# Designing a minibinder against an exposed strand of cyanophycinase

An exposed β-strand poses a mixed chemical problem. Its backbone needs hydrogen-bond partners in precise register, while the nonpolar and charged side chains around it each need suitable neighbors once water is displaced. Here the strand belongs to bacterial cyanophycinase, and its partner is a 70-residue minibinder. All structures and binding effects are model predictions, and experiments might show otherwise.

Target sequence: MSPGLAMIPDVIVDQHFAERGRLGRLLGAVAHNPKSLGIGIDEDTAVLVEPNRQLEVFGSGAVYIIDGREVTASNITDARPDQTLSMFGVTLHVLSAGDRFDLGTHTPMRGGIRT

Starting binder: DSAILTVEAELPSEDEVDLPLQIEIKAKSPEEARREALRLKRRNIASVKASGIKKVRVPAMVVVFSPSSN

Backbone model:
């Protein structure tokens, strides 16, 4: 196995998302890096990322995209490790198979898969 | 066509070591890349089941499509 580098800059990815209740930790990661997009991916679910920085969801579950660009307040800079996170103005997108997202514009798109 | 497996670093978790999260796939089209990703997933699951494990968590994947060139 070669050392892996981040193939998708400015993105924080978390797997088995709904199954492990990982929303809180992904929100915390986005709060630390608000310009980075948080992407939570369920079991048996995948995103296919194209060179134009668009992704498409495939698989049986959902993909959760957490966008912190419009956050108006958080306690992340003052929080202790055991302190509950607060964040105001987080945008959440929930995508299913065939839905797409533009990583550059942070824009969801309806899937074009009408087999 | 070839697949290049890339592992992106994540926060430590006892649950995250089973299969690679991120896969780079060189293919002629996004559709071919998706098919190859599914093939690799099935092969990995089959290999784990052949080792005697009866329950397999199916991985989440990030598939990075790279168009092949000749």
């Amino acid at each position: 196995m070669s050392p892996g580098l981040a193939m998708i800059p400015d993105v924080i990815v978390d797997q088995h998302f709904a199954e492990r209740g990982r929303l809180g930790r992904l929100l915390g990661a986005v709060a630390h890096n608000p310009k980075s997009l948080g992407i939570g991916i369920d079991e048996d679910t995948a995103v296919l990322v194209e060179p134009n920085r668009q992704l498409e969801v495939f698989g049986s579950g959902a993909v959760y995209i957490i966008d912190g660009r419009e956050v108006t307040a958080s306690n992340i800079t003052d929080a202790r490790p055991d302190q509950t996170l607060s964040m105001f103005g987080v945008t959440l997108h929930v995508l299913s198979a065939g839905d797409r997202f533009d990583l550059g514009t942070h824009t969801p798109m309806r899937g074009g898969i009408r087999t | 066509d070839s697949a290049i497996l890339t592992v992106e670093a994540e926060l430590p978790s006892e649950d995250e070591v089973d299969l690679p999260l991120q896969i780079e796939i060189k293919a002629k089209s996004p559709e071919e890349a998706r098919r190859e990703a599914l093939r690799l997933k099935r092969r990995n699951i089959a290999s784990v089941k052949a080792s005697g494990i009866k329950k397999v968590r199916v991985p989440a994947m990030v598939v990075v499509f790279s168009p092949s060139s000749n």

In the starting model, M61, V63 and F65 in the binder's third strand pair with the backbone of target T45, V47 and V49. The binder's helix lies against target F58, and its second strand reaches target M7. Each step applies one or more swaps to the incumbent, the best design so far.

## The polar rim and the helix

Step 1 makes the swap A60T, which is predicted to destabilize the complex. Binder A60, in the third strand, rests against target Q15 and I41. With threonine the binder cannot be placed reliably, perhaps because a side chain branched at its β-carbon crowds this spot. Alanine stays.

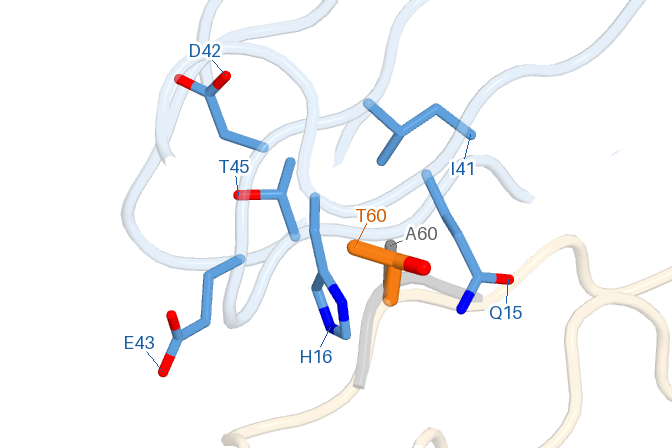
Binder swap A60T near target Q15, H16 and I41, with the old side chain gray, the new one orange and target residues blue. Each close-up shows one of several predicted models, with close polar atoms joined by dashes; the text counts only contacts that most of the models share.

In step 2, D18E leaves predicted binding essentially unchanged. Binder D18, in the second strand, has no stable target contact, whereas the longer glutamate forms a salt bridge with target R20 as the binder shifts. The attraction may only repay the cost of desolvating the charges. The swap is not kept.

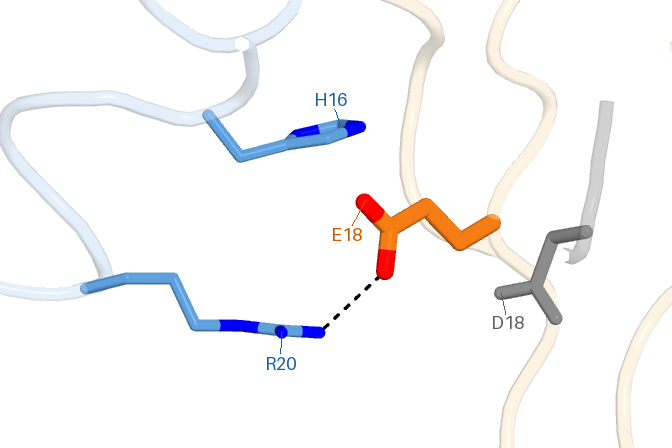
Binder swap D18E beside target H16 and R20.

Step 3 combines D15W, P30V and R57K, and the modelled interface deteriorates. In the incumbent, loop residue D15 has no lasting partner, helix residue P30 touches target E50, and loop residue R57 lies against target H16 while pairing with target E43. The variant has no dependable placement, so the cause is unresolved and the swaps are dropped.

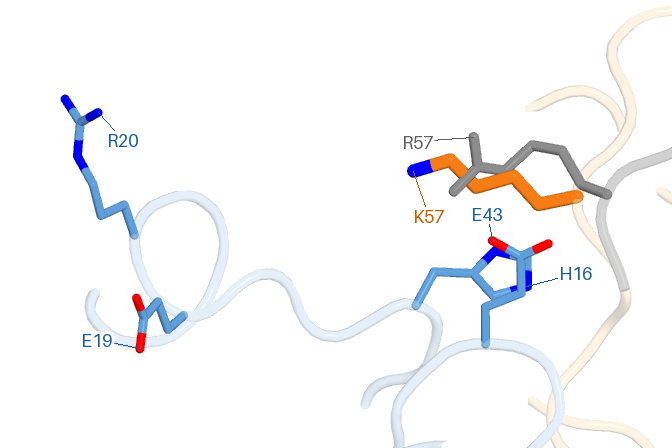
Binder swap R57K among target H16, E19, R20 and E43.

Step 4, D15Q with R34Y, is disfavored by the calculation. Binder R34 extends from the helix to form a salt bridge with target E56 and lean on target F58. Tyrosine lacks the positive charge, a plausible cost, but the variant's position is uncertain and D15Q may contribute. The incumbent stands.

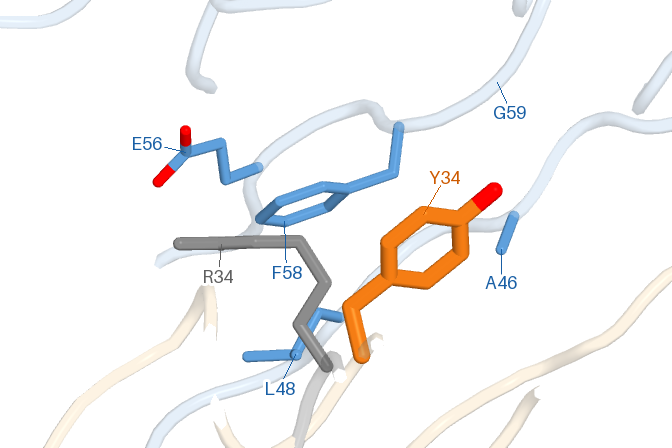
Binder swap R34Y near target L48, E56 and F58.

## The paired strand and its neighbors

In step 5, V63I is expected to reduce affinity sharply. Binder V63 hydrogen-bonds through its backbone to target V47 and V49, with its side chain against target L48 and F58. One added methylene leaves no well-defined complex, suggesting that extra bulk here interferes with strand pairing. Valine is retained.

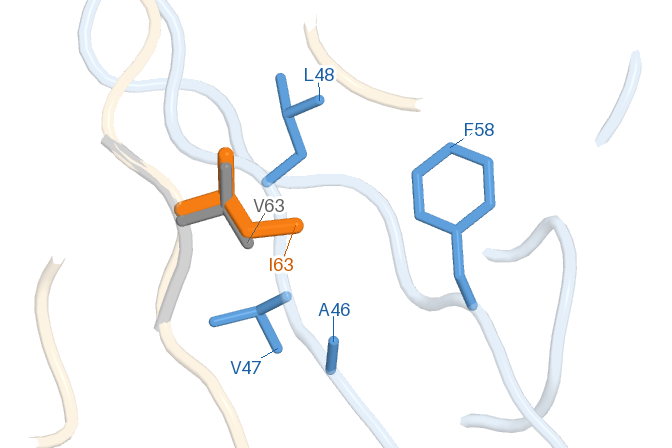
Binder swap V63I with target V47, L48 and F58.

Step 6 introduces V7H, K41Y and V62G, and the variant is predicted to bind far worse. Binder V7 has no persistent contact, but K41 pairs with target D44, and binder V62 sits among target I8, V13 and V47. Losing both a charge and nonpolar packing could explain why no reliable arrangement emerges, though the effects cannot be separated. None is kept.

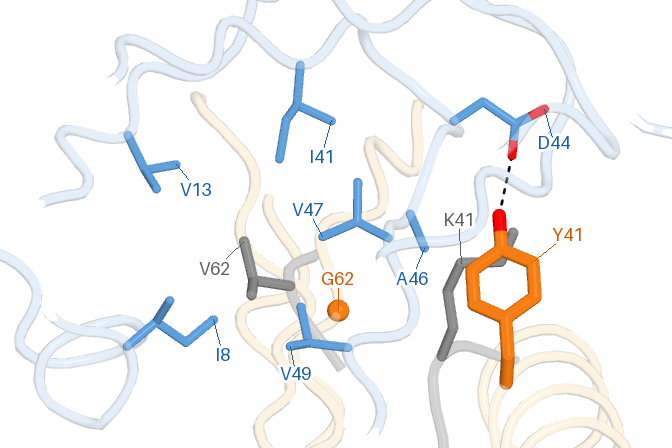
Binder swaps V62G and K41Y with target I8, V13, D44 and V47.

With L5P, P20S and V64I in step 7, the modelled interface improves. Binder I64 keeps valine's contacts with target M7 and I8 and also reaches target V49. Binder S20 touches and hydrogen-bonds to target Q15, where proline had no steady partner, while binder position 5 remains without one.

The binder also shifts: its D18 and the backbone of its L19 engage target H16, and its P30 leaves target E50. Fuller packing and new polar bonds may both help. All three swaps enter the incumbent.

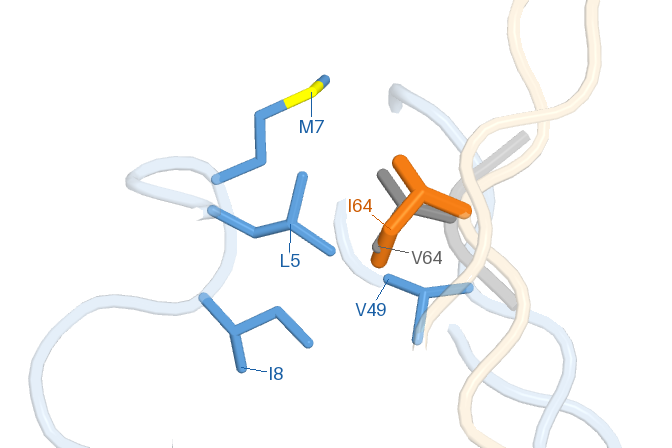
Binder swap V64I beside target M7, I8 and V49.

Step 8 pairs L38K with A60Q and is predicted to destabilize the complex strongly. Binder position 38, on the helix, meets target F58 with either side chain. Binder Q60 keeps alanine's neighbors and adds hydrogen bonds to target H16 and the target I41 backbone. Binder V58 gains contact with target E43, while binder L19 loses its bond to target H16. These contacts do not explain so large a decline, and both swaps are discarded.

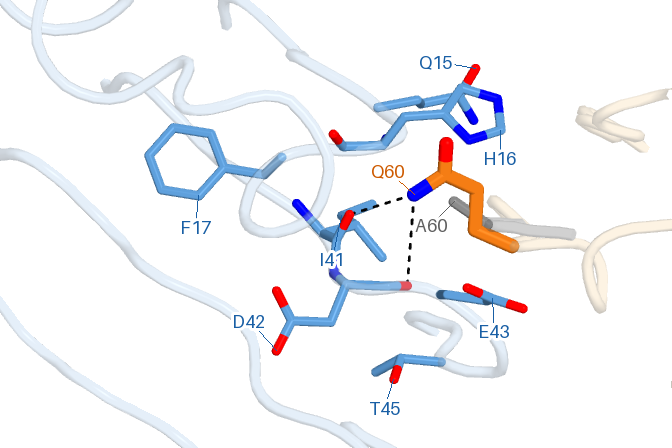
Binder swap A60Q among target Q15, H16, I41 and E43.

In step 9, L19S, E31L and R57K are heavily disfavored by the calculation. In the incumbent, the L19 backbone bonds to target H16, binder E31 only grazes target I113, and binder R57 pairs with target E43. The variant cannot be positioned with confidence and is set aside. As in step 3, lysine may substitute poorly for arginine's broad guanidinium group, but the accompanying swaps leave this open.

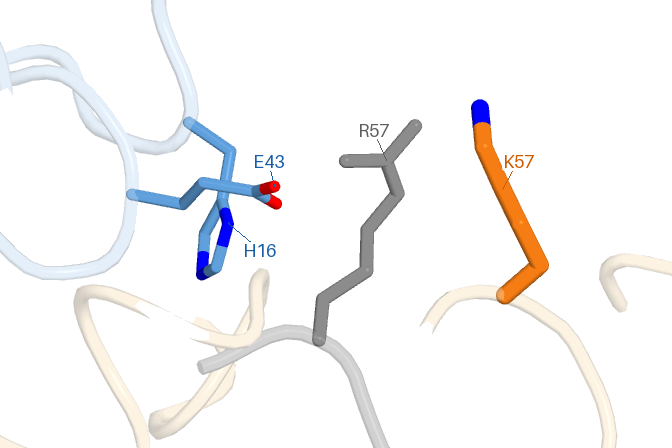
Binder swap R57K near target H16 and E43, with the variant laid onto the earlier design's pose.

Step 10 applies V58P and I64L, which together are expected to enhance affinity. Binder P58 preserves valine's packing and backbone hydrogen bond with target D44. Binder L64 contacts target M7 and V49 but no longer I8, and binder V63 loses touch with target F58. The contacts offer no clear reason for the gain, although proline may stiffen the loop leading into the paired strand. Both swaps are carried forward.

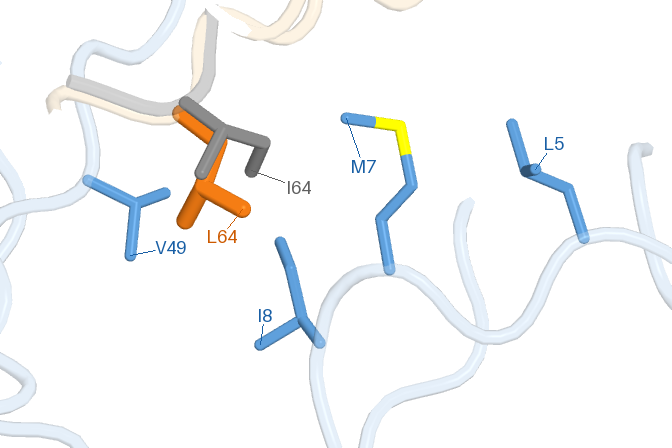
Binder swap I64L with target M7, I8 and V49.

Step 11 brings L19I, A60L and F65A, and the modelled interface deteriorates severely. The incumbent's L19 bonds to target H16, its A60 fits against target Q15 and I41, and its F65 covers target L48 and E50. Crowding at binder position 60 and loss of the aromatic ring are plausible causes, but there is no trustworthy structure to check. The incumbent is unchanged.

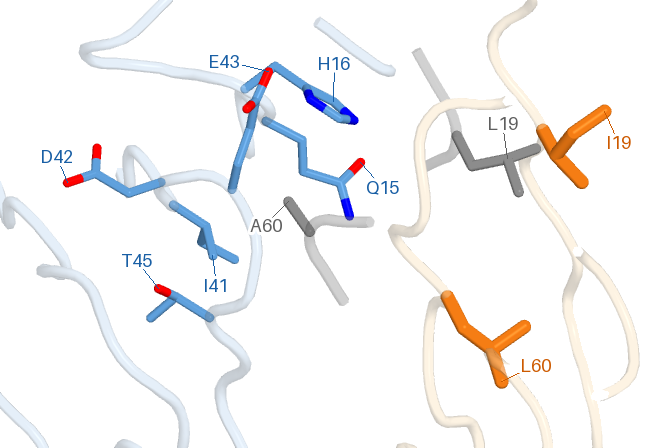
Binder swaps A60L and L19I near target Q15, H16 and I41, overlaid on the earlier design's pose.

The step 12 variant, with D18Y, R34S and V62A, is predicted to bind worse. Binder Y18 lies against target H16 and R20 but gives up aspartate's salt bridge to the latter. Binder S34 loses the bridge to target E56 and only brushes target L48 and F58. Binder A62 skims the patch around target V13 and V47 that valine filled. Despite some new packing elsewhere, lost charge pairs and thinner nonpolar contact probably dominate. The swaps are dropped.

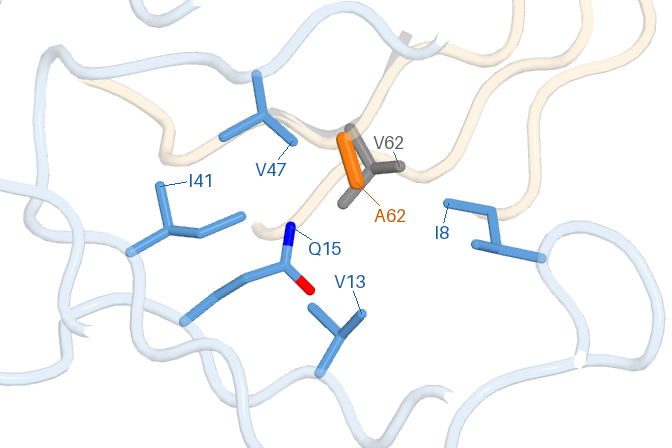
Binder swap V62A facing target I8, V13 and V47.

In step 13, I23V, A60Q and M61N are expected to reduce affinity greatly. Binder I23 has only marginal contact with target M7, whereas binder M61 pairs with the target strand and rests on target A46 and F58. Asparagine would cover that nonpolar surface poorly, and glutamine may crowd the site beside target Q15 and I41. No reliable complex is available to test either idea, and the incumbent stays.

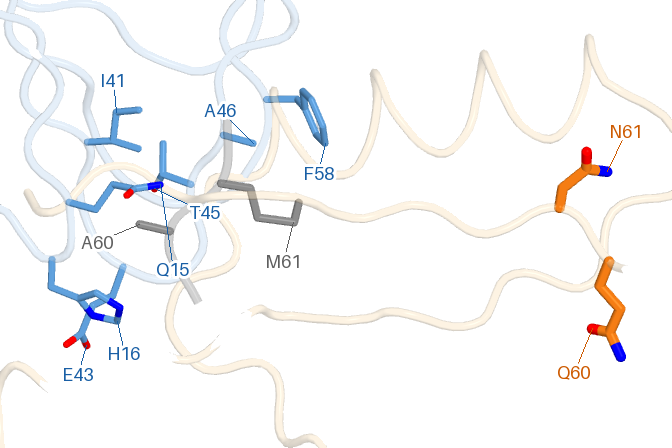
Binder swaps M61N and A60Q with target Q15, I41, A46 and F58, superimposed on the earlier design's pose.

Step 14 tests A60S alone, which is predicted to stabilize the complex. Binder S60 keeps the backbone hydrogen bond to target Q15, and its hydroxyl adds bonds to that residue and to the backbone of target I41 and D42. It also touches target H16, while binder T6 loses contact with target L5. Since threonine also has a hydroxyl yet is disfavored, the site appears to reward polarity only in a small, unbranched side chain. S60 joins the incumbent.

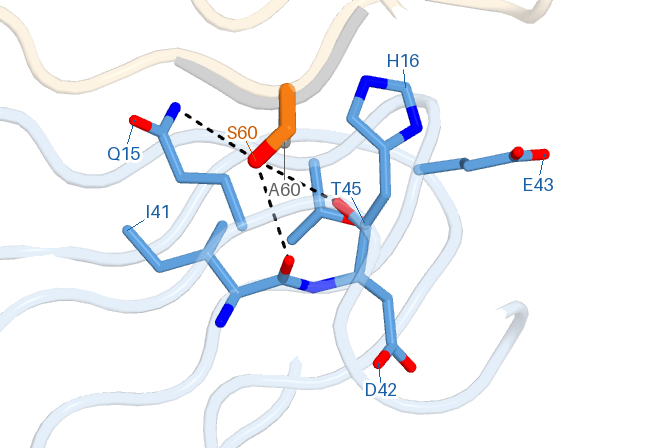
Binder swap A60S among target Q15, H16, I41 and D42.

## The flanking surfaces and the nonpolar patch

In step 15, I23G is predicted to destabilize the complex markedly. Binder I23, in the second strand, has no consistent target contact, so lost contacts cannot explain why the variant lacks a credible placement. Glycine may instead weaken the binder's own fold by removing packing and loosening the strand. Isoleucine remains.

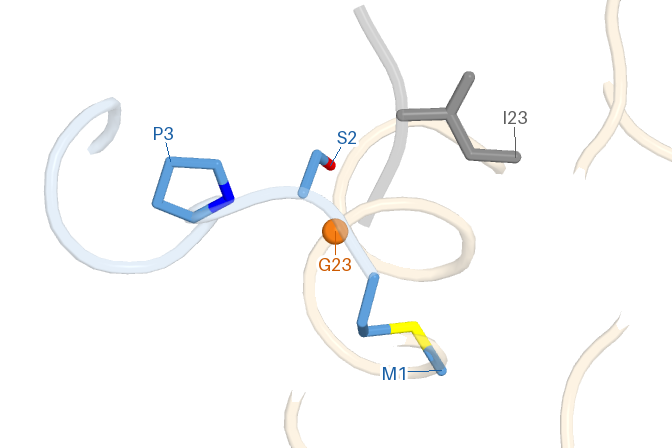
Binder swap I23G with target M1, S2 and P3, laid onto the earlier design's pose.

Step 16 combines P12L, E24R and P30K and is favored by the calculation. Binder L12 reaches target R20, where proline had no stable contact, and binder R24 lies more fully against target M7 than glutamate did. Binder K30 turns a glancing contact with target L48 and E50 into real packing and forms salt bridges with target E50 and E56, despite nearby target R100. Binder V62 also regains target I8. Charge complementarity probably helps, though no swap is isolated. All three are adopted.

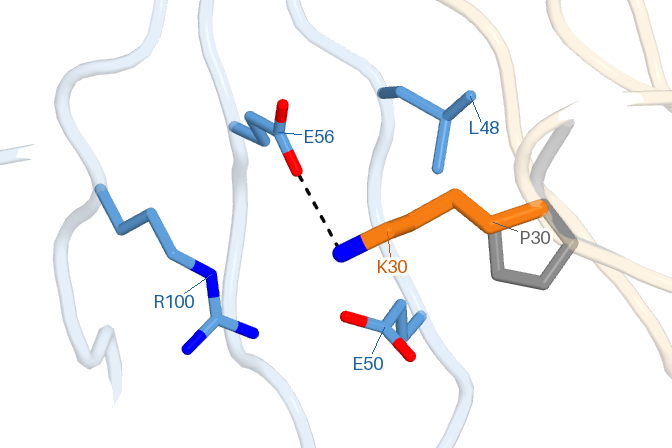
Binder swap P30K beside target L48, E50, E56 and R100.

With E8D, P58V and V62I in step 17, the variant is predicted to bind much worse. The shorter binder D8 loses glutamate's hydrogen bond to target S2, while binder V58 keeps proline's contacts with target D44. Binder I62 adds target V13, Q15 and I41 to valine's neighbors. Nearby, binder S60 gains a bond to target Q15 but loses its contact with target H16 and its bond to the target I41 backbone. Isoleucine may overfill the patch, though the other swaps could share responsibility. None is kept.

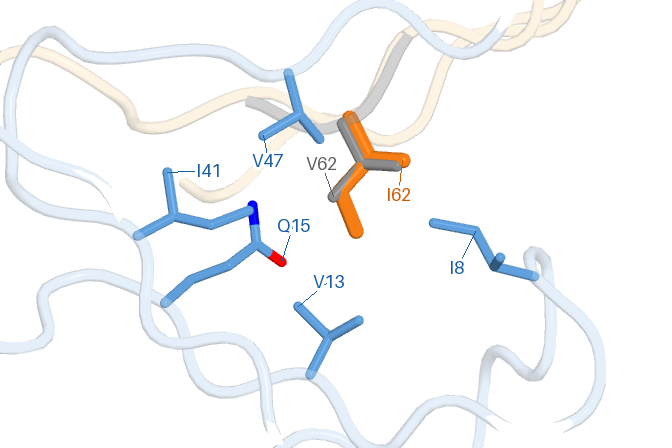
Binder swap V62I among target I8, V13, Q15, I41 and V47.

## The whole interface

The best design overall is the incumbent from step 16, which is predicted to bind far better than the start. It carries L5P, P12L, P20S, E24R, P30K, V58P, A60S and V64L.

Final binder: DSAIPTVEAELLSEDEVDLSLQIRIKAKSKEEARREALRLKRRNIASVKASGIKKVRPPSMVVLFSPSSN

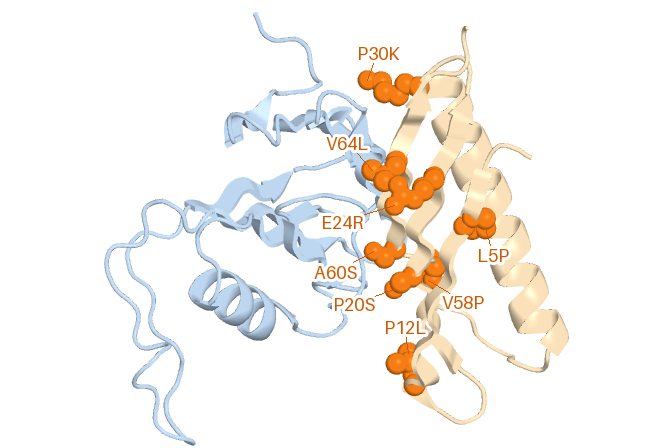
The final complex, with the target pale blue, the binder pale orange and side chains that differ from the start as orange spheres.

The predictions favor a binder strand that pairs with target T45, V47 and V49 and carries closely fitted side chains. The clearest evidence, from single swaps, supports serine at binder position 60 and valine at 63. Combined swaps are consistent with nonpolar binder residues alongside them: methionine at 61, valine at 62, leucine or isoleucine at 64 and phenylalanine at 65.

Around this strand, the favored design meets acidic residues with positive charges: binder K30 faces target E50 and E56, binder K41 faces target D44, and binder R57 faces target E43. It also keeps binder R34 and L38 over target F58.

The calculations argue against branching or bulk at binder position 60, isoleucine at 63, glycine at 23 and, less certainly, resizing the valine at 62. Added contacts alone do not ensure better predicted binding, and they appear most useful when they leave the fit of the paired strand intact.